Substitutions in a minibinder against anaerobic ribonucleoside triphosphate reductase

The target is a bacterial anaerobic ribonucleoside triphosphate reductase.

Target sequence: MTPHVMKRDGCKVPFKSERINEAILRAAKAAGVDDADYCATVAEVVSQQMQGRAQVDISEIQTAVENQLMSGPYKQLARAYIEYRHDRDSQREKRGRLNQEISRPG

Starting binder: SKNLSAEERKFLKAAIAVAKDFLPIAKKVGSFSKMSKSSRAGFIYILNKIERFGGDDEVIKILLALQ

Here is the predicted structure of the unmutated complex.
């Protein structure tokens, strides 16, 4: 059973291991790590950890990826992923401005 | 407090290594305060993990190296 991911804004999306892999690959590119097979392996391992869950918070997925990467051979990849996690939190600031515009008291 | 399993000790060493990987970034830009918001937040996040595993001495060493 594939879980749904609860995003911080309250939206639910289907869990997709491809999105995890894409996030790891982006961090790998930034860190100069050319090992797509390892990135896919991490994404699969994290996906298996989430099996059997009806719903998973996005932060739980991100933490599982971090822990897996920290235990792996590329410390610079783990660092880059941690940095991107906090960069993704900055993107909520832009979304929050849009919500504020829509919800403007009138 | 000091009764870490073998797996926990391995994880602590890994977390310390990741935290140390932030140090060259800080030196390249000149200081911790000149790092990006995401780098600063990530660094603090990993230091908190190290502290939770009882790595207070390692956190202090890393912070001194940042000076």

All structures and changes in binding described here were computed, and none was measured.

In round 1, my guess from the modelling is that D21Q+F22E greatly weakened binding. In the binder's first helix, D21 had formed a salt bridge with target R79, while F22 lay against target R79 and E83. The variant could not be placed reliably. Removing the bridging charge or putting an acid beside E83 could each explain that.

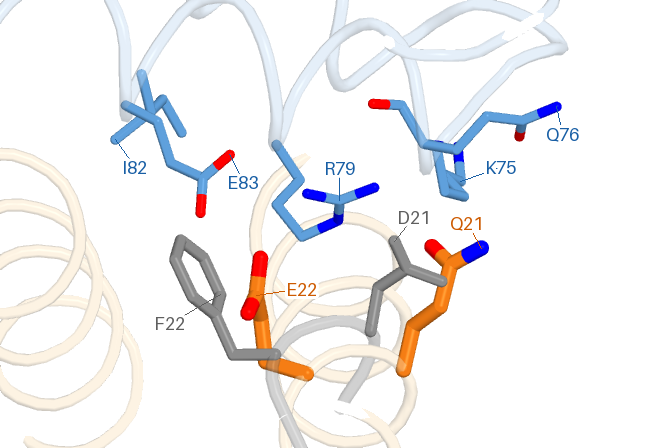
D21Q+F22E overlaid on the earlier pose near target R79 and E83, with old side chains gray, new ones orange and target residues blue. Here and below, any dashes link polar atoms that lie close in one sampled model; the text goes by what most predictions agree on, which may be fewer bonds.

Relative to the starting design, V18A+K37R+S39A made the predicted interaction much weaker in round 2, leaving no dependable pose. V18 had nestled against target M70, K75 and R79, and S39, in the second helix, had hydrogen-bonded to target E83. Alanine offers less bulk and no hydroxyl, so I suspect those substitutions more than the conservative one at the peripheral K37.

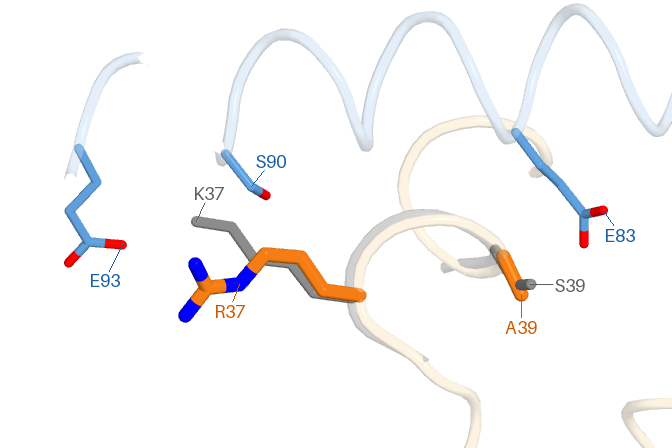
K37R and S39A overlaid on the earlier pose near target E83, S90 and E93.

For round 3's V18F+D21Q variant, binding probably deteriorated sharply. Again no clear binding mode emerged. Phenylalanine may have been too big for valine's space beside target M70, but glutamine also gave up the charge pairing with target R79.

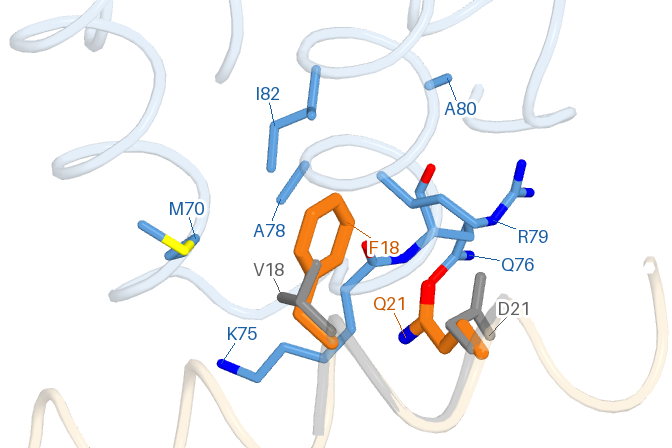
V18F+D21Q overlaid on the earlier pose near target M70, K75 and R79.

The F22H+Y45I variant of round 4 lost a great deal of predicted affinity. Its placement was uncertain too. Binder Y45 had hydrogen-bonded to target E66 and R85 and leaned on H86. Isoleucine cannot make those bonds, and histidine is a smaller, more polar ring than F22, so either could have hurt.

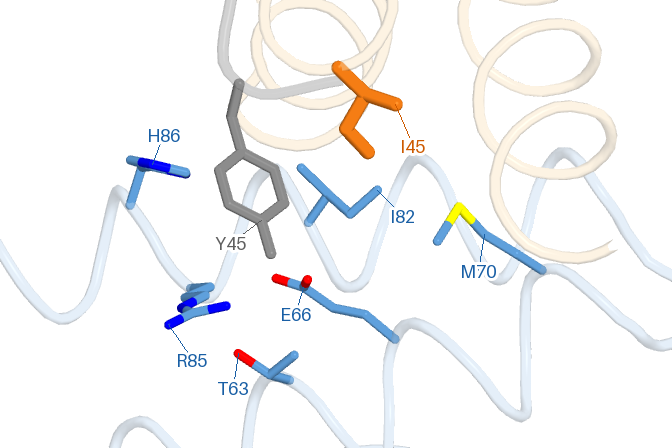
Y45I overlaid on the earlier pose near target E66, R85 and H86.

My reading of round 5 is that F11L+A14N+A17E strengthened predicted binding. Along the first helix, L11 stayed against target N67 but let go of M70, which N14 now contacted more fully than alanine had. E17 added a salt bridge to target K75, and binder K49 gained one with target E66. No single change could be credited, and all three entered the current lead.

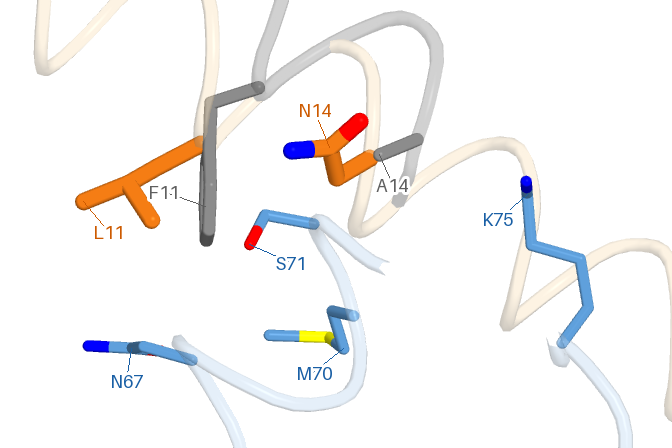
F11L and A14N with target N67, M70, S71 and K75.

Compared with the current lead, S38K+I60L made the modelled interaction stronger in round 6, and both were kept. S38 had reached only target D87, whereas the longer lysine also lay against E83, plausibly a good setting for a positive charge. Position 60, in the third helix, had no lasting target contact either way. Binder A41 lost touch with target H86.

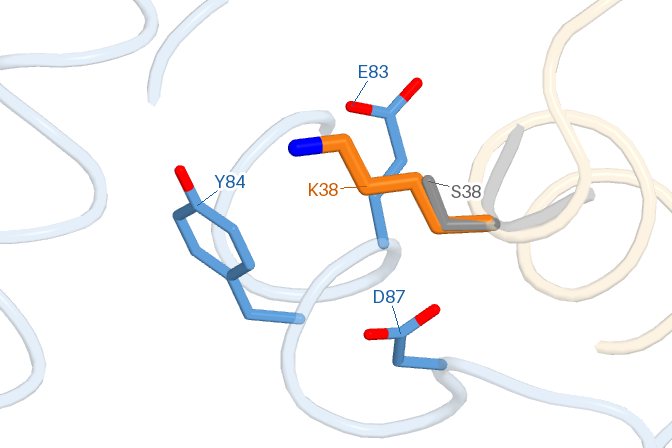
S38K near target E83, Y84 and D87, with the old binder overlaid on the new pose.

With L12R+P24A in round 7, binding probably improved, and the pair was carried forward. Neither position consistently touched the target before or after, although binder F22 gained contact with target I82. Replacing a proline may have steadied the first helix, but the contacts do not establish a cause.

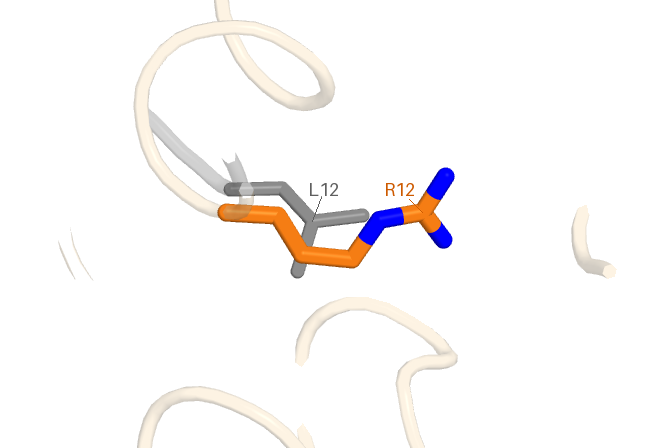
L12R, with no target residue close enough to draw.

Round 8's D21P+I25K+A41K variant suffered a large drop in predicted affinity. P21 gave up the salt bridge to target R79, and binder E17 lost its bridge to target K75. K25 paired with target E83 but sat near the positive R79, while position 41 shifted from target S90 to H86. I suspect the proline most, since it can distort a helix.

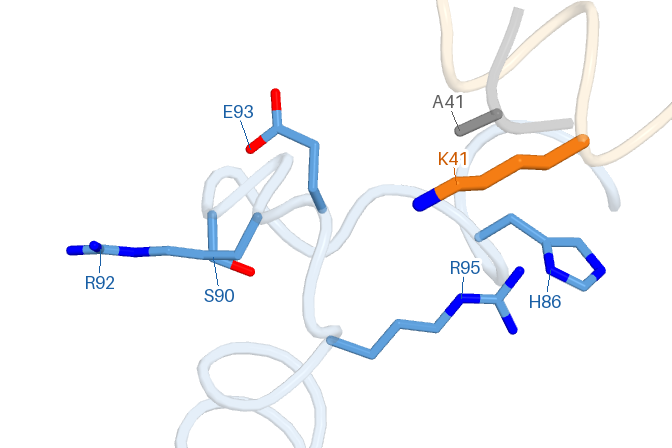
A41K near target H86, S90 and E93.

In round 9, I expect that L11R+V59I+Q67S weakened binding. Arginine only grazed target N67, where leucine had rested, and binder Y45 lost its hydrogen bond to target R85. Positions 59 and 67 gave up faint contacts with target L98 and G106. These small losses may have added up.

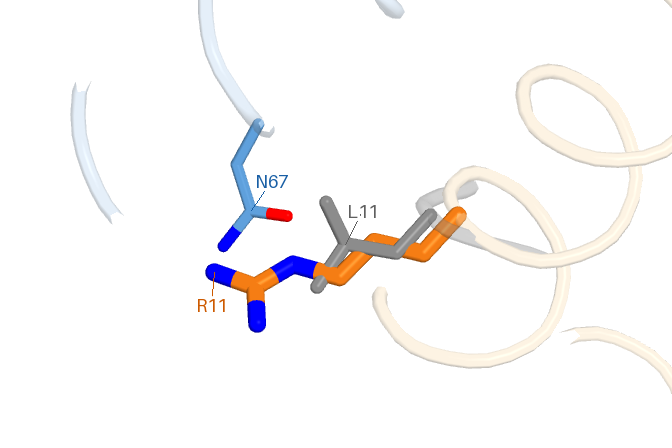
L11R beside target N67.

Against the current lead, round 10's I25K+K37E+F53L made the predicted interaction stronger, and all three were adopted. Like isoleucine, K25 lay along target R79, and it added a salt bridge to E83 despite the like charge nearby. Position 37 went from glancing contacts to a hydrogen bond with target S90 and a salt bridge with K94. Position 53 stayed off the interface. I25K was therefore unlikely to have been round 8's main problem.

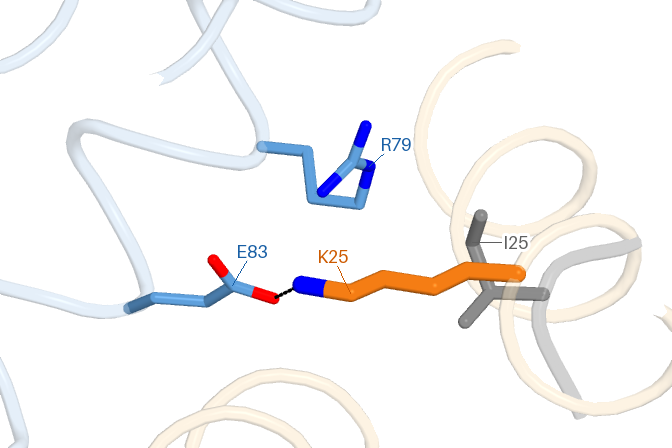
I25K with target R79 and E83.

For F22Y+E51D in round 11, binding probably deteriorated badly. Tyrosine hydrogen-bonded to target E83 but lost phenylalanine's contact with I82, and binder V18 and K25 both came away from target R79. The shorter D51 no longer bridged to target R97. The added hydroxyl may have bought one polar bond at the expense of a snug fit.

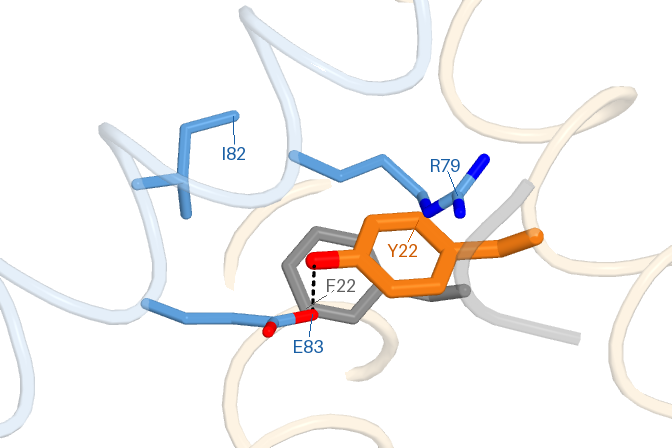
F22Y with target R79, I82 and E83.

The L11R+K25E variant in round 12 lost much of its computed affinity. R11 still contacted target N67, and E25 traded the salt bridge with target E83 for one with R79. That looks sensible, yet binder V18 lost target A78 and binder S39 lost its close fit against E83. L11R also appeared in round 9, so the charge reversal cannot take all the blame.

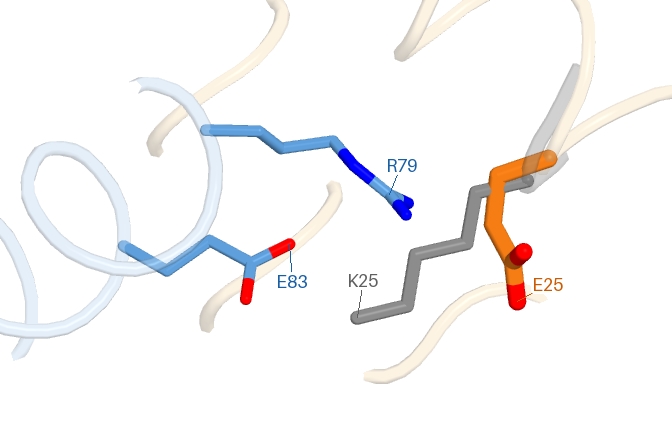
K25E with target R79 and E83.

My guess for round 13, going by the prediction, is that G42W+N48I severely weakened binding. The complex had no trustworthy arrangement. In the second helix, G42 had just brushed target I82 and N48 had rested on target L98. Tryptophan probably overfilled the space where glycine let the helices approach, though it was not tested alone.

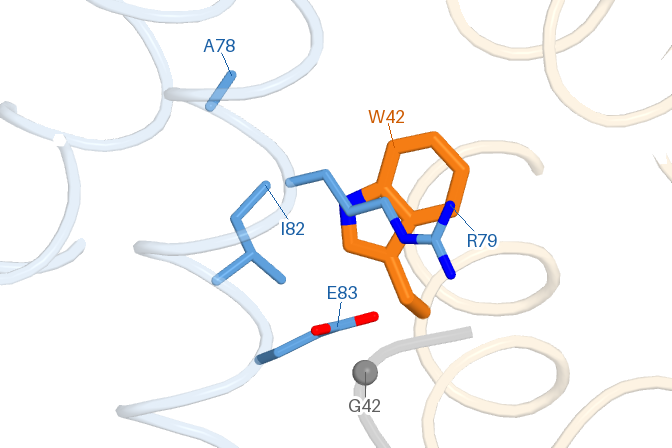
G42W near target A78, R79, I82 and E83.

Relative to the current lead, E17D+K38M made the predicted interaction neither stronger nor weaker in round 14, and was not kept. The shorter D17 touched target K75 without the salt bridge. M38 retained lysine's contacts with target E83 and D87 and added Y84, suggesting that length may matter more than charge there.

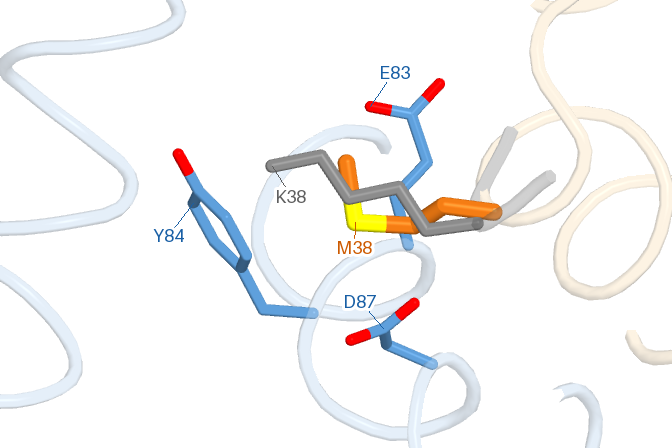
K38M with target E83, Y84 and D87.

With round 15's K13E+E17D+D21E, binding probably persisted about unchanged, so the current lead stood. Position 13 stayed clear of the target. D17 again lacked the bridge to target K75, and E21 lay against target K75, Q76 and R79 without aspartate's bridge. Neither ion pair seemed essential with these acidic replacements.

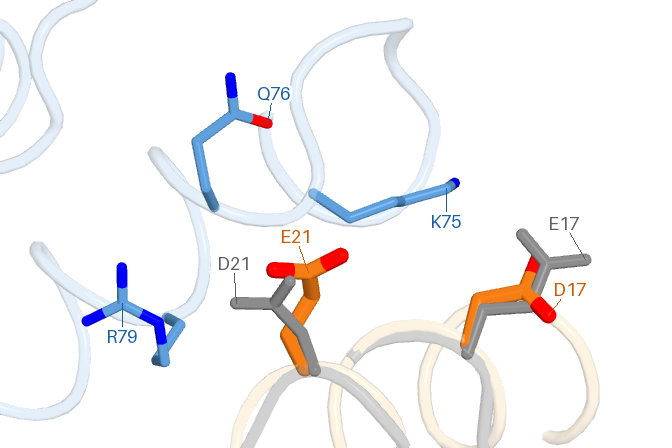
D21E and E17D with target K75, Q76 and R79.

The E37K+E51K variant of round 16 roughly kept its predicted affinity and was set aside. Both lysines lacked lasting target contacts, giving up E37's bonds to target S90 and K94 and E51's bridge to target R97. Such pairs may contribute little when water competes for them. That also makes F22Y the likelier culprit in round 11.

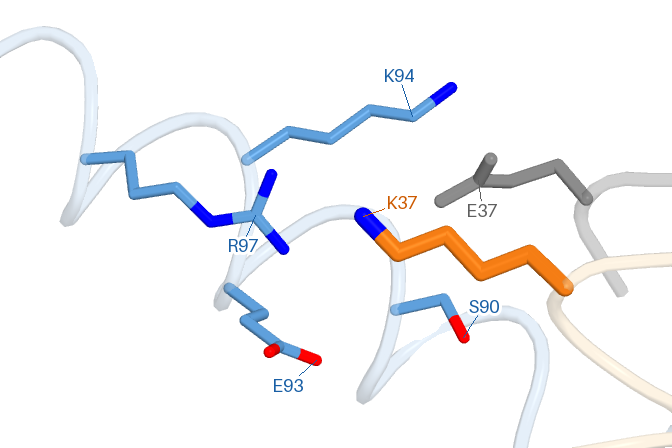
E37K near target S90, E93, K94 and R97.

In round 17, I expect that I44L+E51K left binding about the same, and it was not adopted. Position 44, in the second helix, moved from target N99 to I102, a natural hydrophobic partner for leucine. The bridge from position 51 to target R97 again vanished at no evident cost.

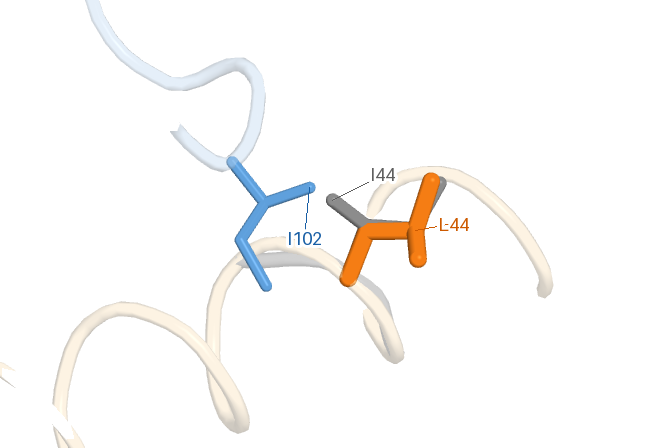
I44L beside target I102, with the old binder overlaid on the new pose.

The best design was round 10's, combining F11L+L12R+A14N+A17E+P24A+I25K+K37E+S38K+F53L+I60L. It had a confidently modelled interface and was predicted to bind far better than the start.

Final binder: SKNLSAEERKLRKNAIEVAKDFLAKAKKVGSFSKMSEKSRAGFIYILNKIERLGGDDEVLKILLALQ

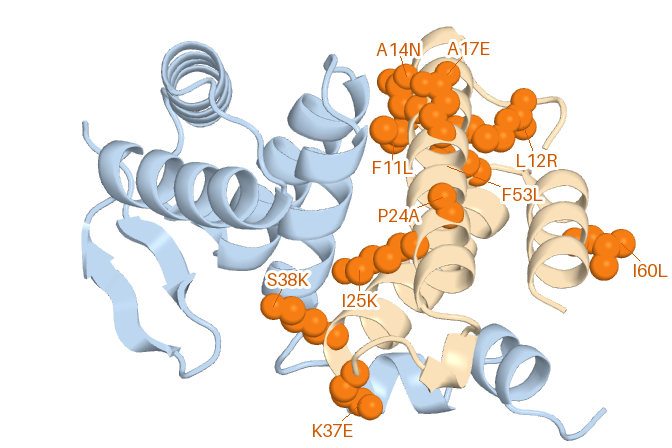
The final complex, with the target pale blue, the binder pale orange and side chains that differ from the start as orange spheres.

The predictions favor a closely fitted hydrophobic center, with binder V18 against target M70, A78 and R79, and F22 against target R79, I82 and E83. Around it, they favor keeping an acid at 21 near target R79, the S39 hydroxyl for target E83, Y45 for target E66 and R85, and a tiny residue at 42. Leucine at 11, lysine at 25 and a long side chain at 38 also fitted well, whereas the salt bridges from binder 17, 37 and 51 looked dispensable. Since substitutions always came in groups, these assignments are inferences. I would avoid resizing V18, making F22 more polar, putting proline at 21, arginine at 11 or bulk at 42, and chasing a new polar bond that loosens the central packing.